Side chains at the interface of a minibinder and a cyanobacterial metal-binding protein

The target is a metal-binding protein from Cyanophyceae: MSKHILFVCKSCNSVHSDGIDYEKAEGTVLLNQLLNLYQNWSHQDELDIHPIGCLWTCSRPCSVAFSGTNKATYLFTKVPAAAAAALLQFSQLYLASKDGNIPWKQFPEVLQSAEVAKIPSV

The starting design is a minibinder of 65 residues: SAAGQLRAILNLLERARQTSSPIRRRAINRVALAIKEMYEAMPGRPDTPEIRALVREVERRLRQQ

The site is built largely from the target's strands, which present F7, H50, I52, A65, T73, L75, A117 and I119, with W56 and R60 in a nearby loop. The binder's second helix lies along these strands, while its first helix meets target I52, L55 and W56. Every structure and outcome here is a computed prediction, not a laboratory measurement.

Each design is made from the best one so far, called the working design, and is compared with it.

The first design makes I23F and A27T in the second helix, where I23 rests against target K3 and A27 against target F7. Here the pair lowers predicted binding, and the start remains the working design. The variant has no reliable placement on the target, so there are no new contacts to read. Threonine branches at its beta carbon, next to the backbone, and suits a helix less well than alanine, but the bulky phenylalanine could also be responsible.

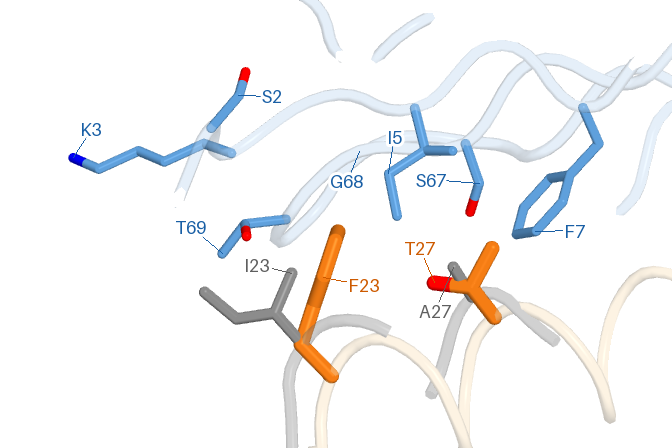
I23F and A27T near target K3, I5 and F7, with old side chains in gray, new ones in orange and target residues in blue. These views use one predicted model apiece and draw its polar contacts as dashes; the text follows the consensus of the predictions, so the two can differ.

I23E and A27L replace the same neighbors of target K3 and F7. Looking at this pair, the predicted binding verdict is neutral, and neither substitution is kept. E23 hydrogen-bonds to target T69, and L27 reaches target I5, S67 and G68. Binder A8 also gains target L55, but packing against target M1, H50 and I119 is lost or reduced. The gains and losses may simply cancel.

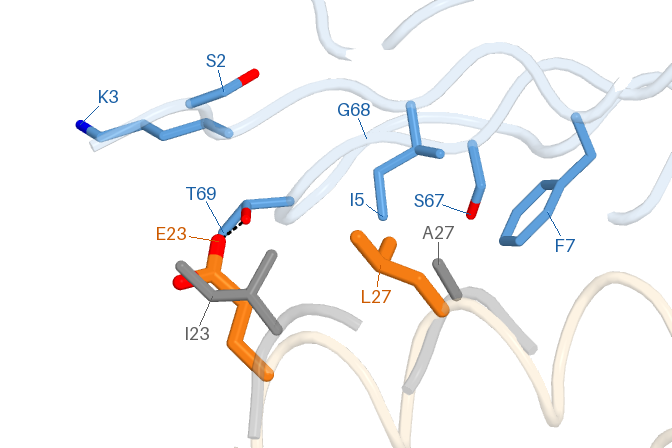
A27L and I23E with target I5, F7, S67, G68 and T69.

Next come A8L and R30I. In the first helix, A8 sits against target W56. In the second, R30 lies along target T73 and I119, hydrogen-bonding to T73 and to the backbone of I119 and P120. This variant is predicted to bind the target worse, and it is set aside. Its position is uncertain. Isoleucine cannot supply arginine's hydrogen bonds, a plausible cost, though leucine might also crowd target W56.

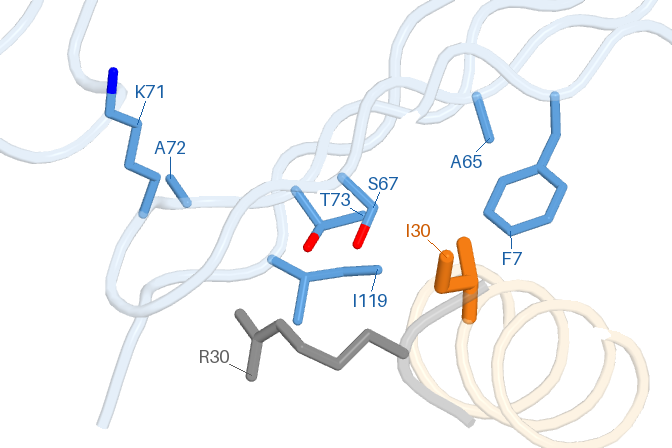
R30I with target S67, T73 and I119.

R24L changes a second-helix arginine that forms a salt bridge with target D48 and leans on target H50. Here the substitution raises predicted binding by a wide margin, and this becomes the working design. L24 keeps target H50 and adds M1 and F7. Farther along, binder M38 gains target E115 and V116, while binder S21 loosens from target M1. A hydrophobic side chain covering the target's F7 ring is apparently worth more than a salt bridge that must compete with water.

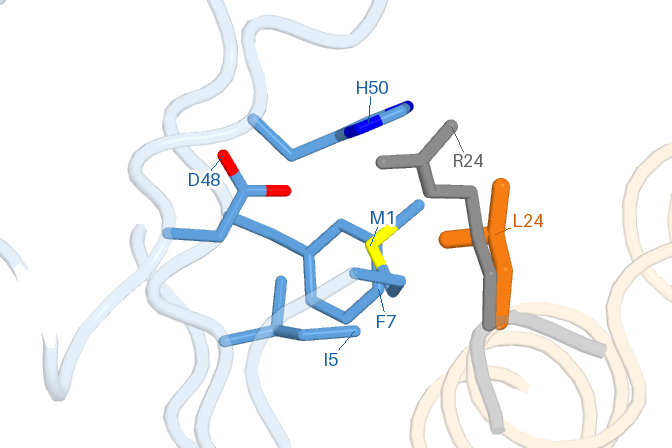
R24L among target M1, F7, D48 and H50.

Q5E and R15E add negative charge to the first helix, where Q5 grazes target W56 and R15 lies against target I52. The predicted verdict on binding is neutral, so the working design stands. E5 forms a salt bridge with target R60, but E15 only brushes target H50 and I52, and binder L12 loses target L55. The new charge pair may just offset the lost packing.

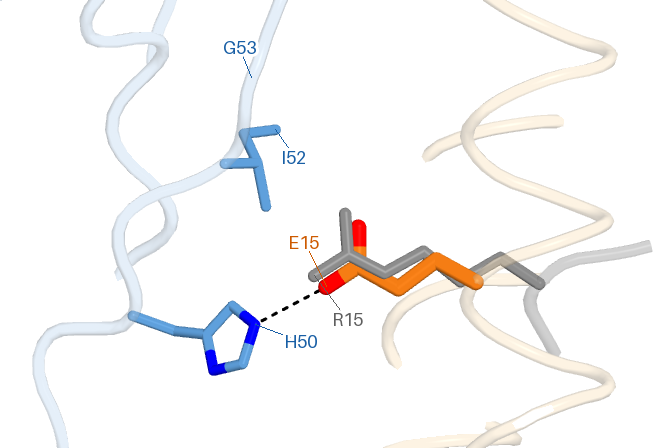
R15E beside target H50, I52 and G53.

G4F and A34W put an aromatic ring in each helix. G4 lightly touches target W56, and A34 nestles against target L75 and I119. The variant is expected to bind far worse and is dropped. No dependable complex emerges. Tryptophan may be too large to fit between helix and strands, although its effect cannot be separated from that of phenylalanine.

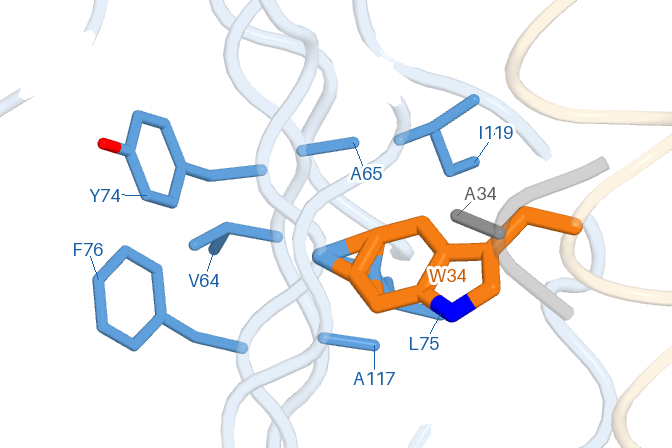
A34W with target L75, A117 and I119.

L12F and M38S alter a first-helix contact with target L55 and a second-helix methionine that spans target L75, T77 and E115 through A117. Here the pair sharply lowers predicted binding and is not kept. The binding geometry is unresolved. Serine is probably too short and polar to cover the methionine's patch, and the ring at position 12 may add a problem of its own.

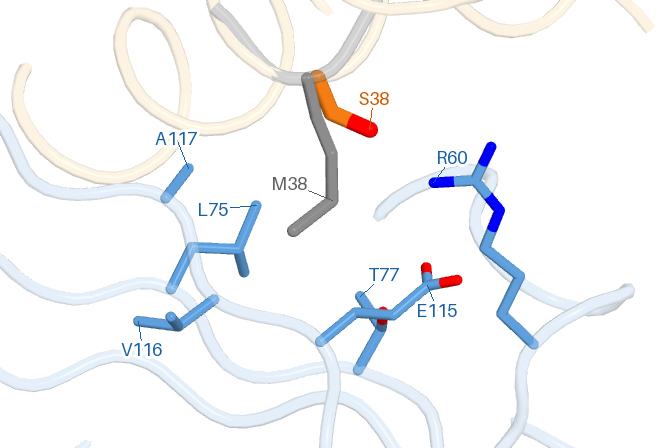
M38S laid onto the working design's pose, near target L75, T77 and E115 through A117.

L24N and R30L replace the leucine touching target M1, F7 and H50 and the arginine bonded to the target backbone at I119 and P120. Looking at these two, the computed binding verdict is strongly unfavorable, and both are discarded. The binder finds no convincing placement. Either could explain it, since asparagine brings a polar amide to a hydrophobic contact and leucine gives up the arginine's hydrogen bonds.

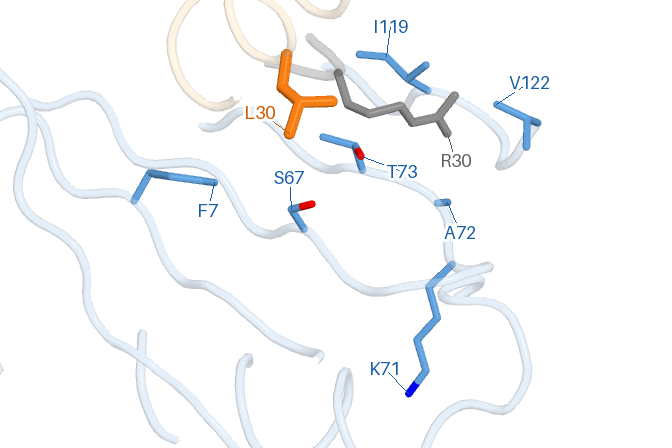
R30L with target K71, T73 and I119.

S1Y changes the binder's first residue, which skims target W56, while L24W enlarges the side chain facing target M1, F7 and H50. This variant is predicted to bind much worse, leaving the working design unchanged. Without a trustworthy structure the cause is open, but a space that suits leucine may not accept tryptophan's rigid double ring.

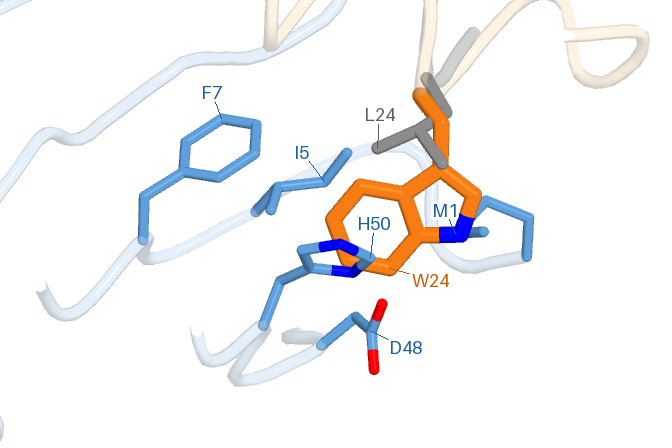
L24W overlaid on the working design's pose, with target M1, F7 and H50.

L12P replaces the first-helix leucine that rests on target L55. Here the substitution greatly lowers predicted binding, and leucine stays. P12 still reaches the target, at I52. Proline lacks the backbone hydrogen that a helix needs for its internal bonding, so it probably unsettles the first helix.

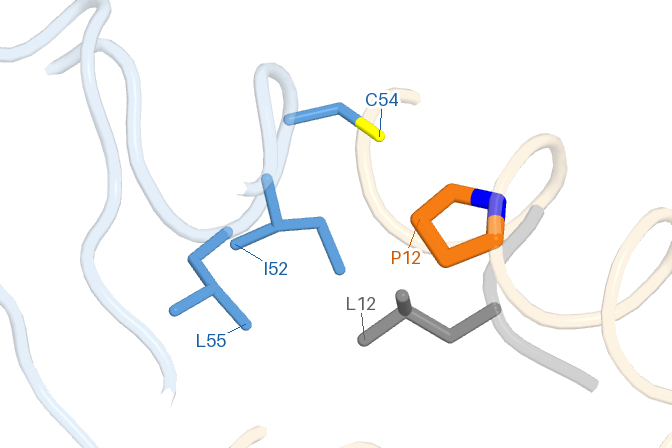
L12P beside target I52, C54 and L55.

S21L and L24W change a loop serine in faint contact with target M1 and the leucine beside target M1, F7 and H50. The predicted binding verdict is strongly unfavorable, and the pair is dropped. The complex is again poorly defined. Tryptophan has now fared badly with different partners, which casts suspicion on it without isolating it.

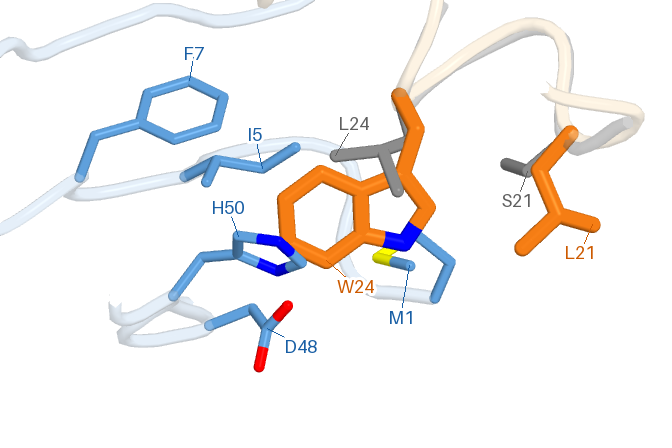
L24W and S21L placed on the working design's pose, near target M1, F7 and H50.

S21V and R30Y pair that loop position near target M1 with the arginine lying across target T73, I119 and P120. The variant is expected to bind far worse and is not carried forward. It yields no reliable contacts. Isoleucine, leucine and tyrosine at position 30 have all appeared in poorer designs, always with another substitution, suggesting that arginine's bonds to the target backbone are hard to replace.

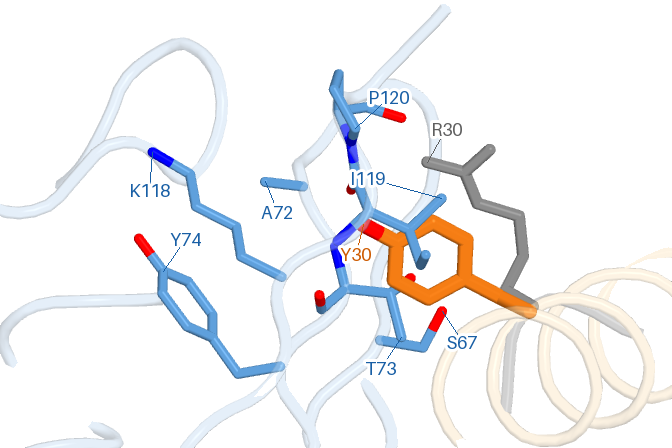
R30Y superimposed on the working design's pose, with target T73, I119 and P120.

I28L and E37V both fall in the second helix, where I28 touches target F7 and E37 touches target I119. Here the pair raises predicted binding, and both substitutions join R24L in the working design. L28 and V37 keep the same partners, so the contacts alone do not explain the gain. Valine may be a better neighbor than charged glutamate for the target's isoleucine, and leucine generally favors a helix more than isoleucine does.

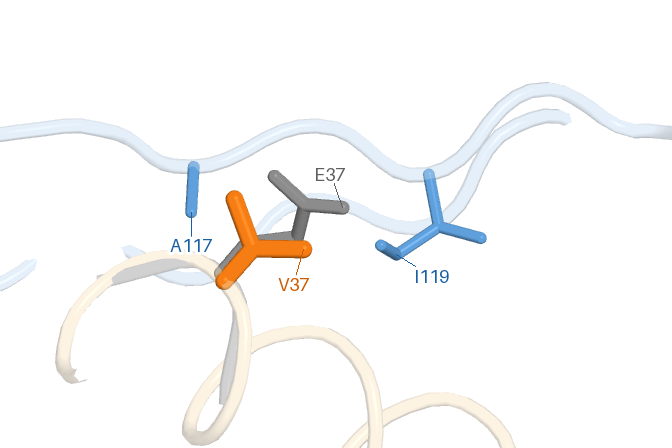
E37V next to target A117 and I119.

N11V changes a first-helix residue that just reaches target C54, and A27I enlarges the alanine against target F7. Looking at this pair, the computed binding verdict is strongly unfavorable, and neither is kept. No clear binding arrangement is found. Leucine was tolerated at position 27, so size alone is an unlikely cause. Isoleucine shares threonine's beta branch, which may fit poorly here, though neither was tried alone.

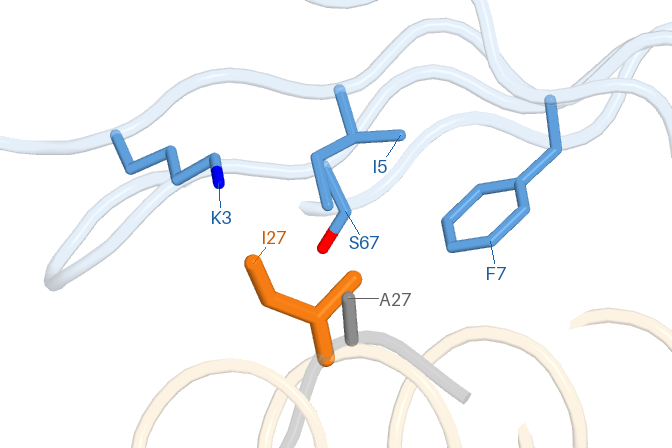
A27I among target K3, I5, F7 and S67.

A34L lengthens the second-helix alanine facing target L75 and I119. The variant is predicted to bind about equally well, so alanine stays. L34 spreads over target T73 through L75 and A117 through I119, and binder I23 and L24 gain target K3 and I5, respectively. However, binder R30 and V37 lose their packing against target I119, and binder I35 loses target L75. Leucine seems to fit by taking over surface that its neighbors already covered.

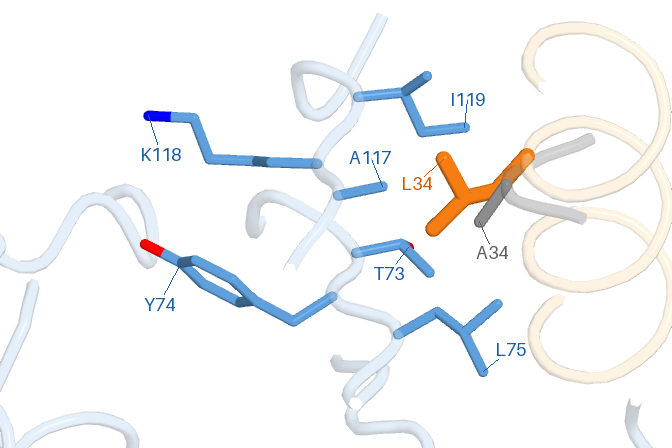
A34L with target T73 through L75 and A117 through I119.

I23A and L28V shorten two second-helix side chains, which in the working design touch target M1 and F7, respectively. Here the pair lowers predicted binding steeply and is set aside. A23 only grazes target M1, while V28 still meets target F7. Smaller side chains probably cover this end of the site less fully, and valine returns a beta branch to position 28.

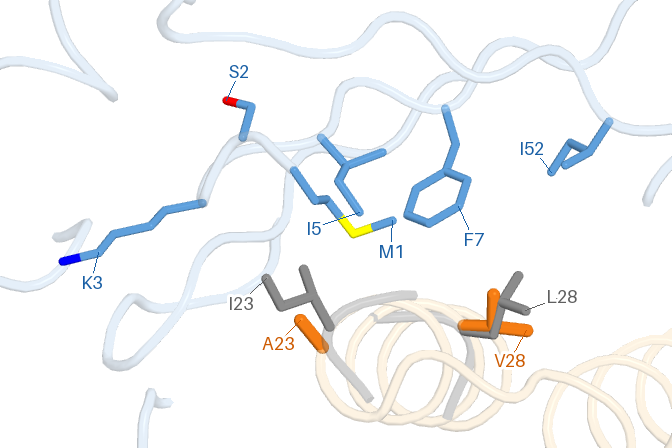
I23A and L28V with target M1, K3, F7 and I52.

L12V and I35M change one residue in each helix. L12 lies against target I52 and L55, and I35 against target W56 and L75. Looking at the pair, the predicted binding verdict is favorable, and both enter the working design. V12 has no consistent target contact, and M35 keeps only target L75, so the contacts do not account for the improvement. Flexible, unbranched methionine may settle more easily into the helix, but either substitution could be responsible.

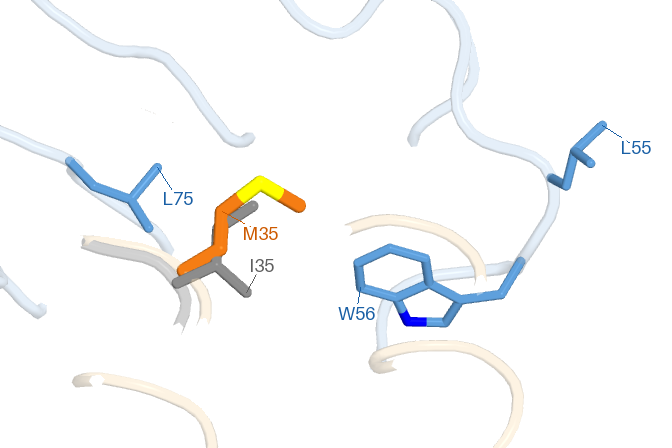
I35M near target L55, W56 and L75.

The best design of the series carries L12V, R24L, I28L, I35M and E37V. It has a confidently modelled interface and is predicted to bind far better than the start.

Its sequence is: SAAGQLRAILNVLERARQTSSPILRRALNRVALAMKVMYEAMPGRPDTPEIRALVREVERRLRQQ

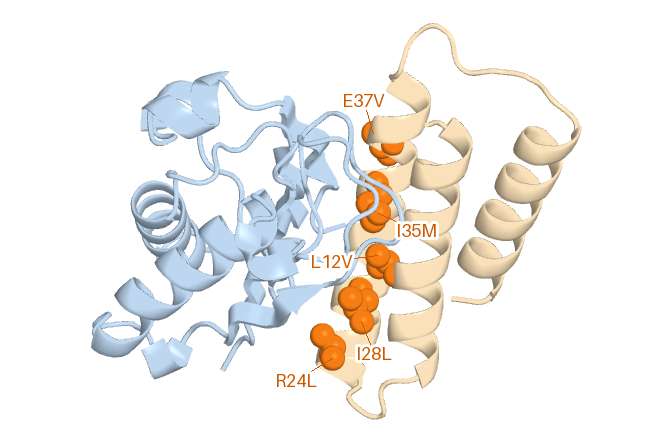
The whole final complex, with the target in pale blue, the binder in pale orange and the side chains that differ from the start as orange spheres.

For this target, the predictions favor a mostly hydrophobic helix face laid along the strands. At one end, binder L24, A27, L28 and V31 gather around target F7. Leucine at position 24 has the clearest support, because it brings a large predicted gain on its own. Farther along, binder L33, A34 and V37 cover target I119, and binder A34, M35 and M38 meet target L75, with the long M38 extending to target T77 and E115 through A117. Between these patches, the predictions favor keeping binder R30, whose side chain both lies against the target and hydrogen-bonds to its backbone. The first helix contributes Q5 and A8 against target W56. The support for L28 with V37, and for V12 with M35, applies to each pair together.

The predictions argue against proline at binder position 12. Less directly, since the evidence comes from paired substitutions, they disfavor tryptophan at 24 or 34, asparagine at 24, beta-branched residues at 27, hydrophobic replacements for R30, serine at 38, and shortening 23 and 28 together. They favor side chains that fit the available space, and a new contact offers little when it costs a neighbor its own.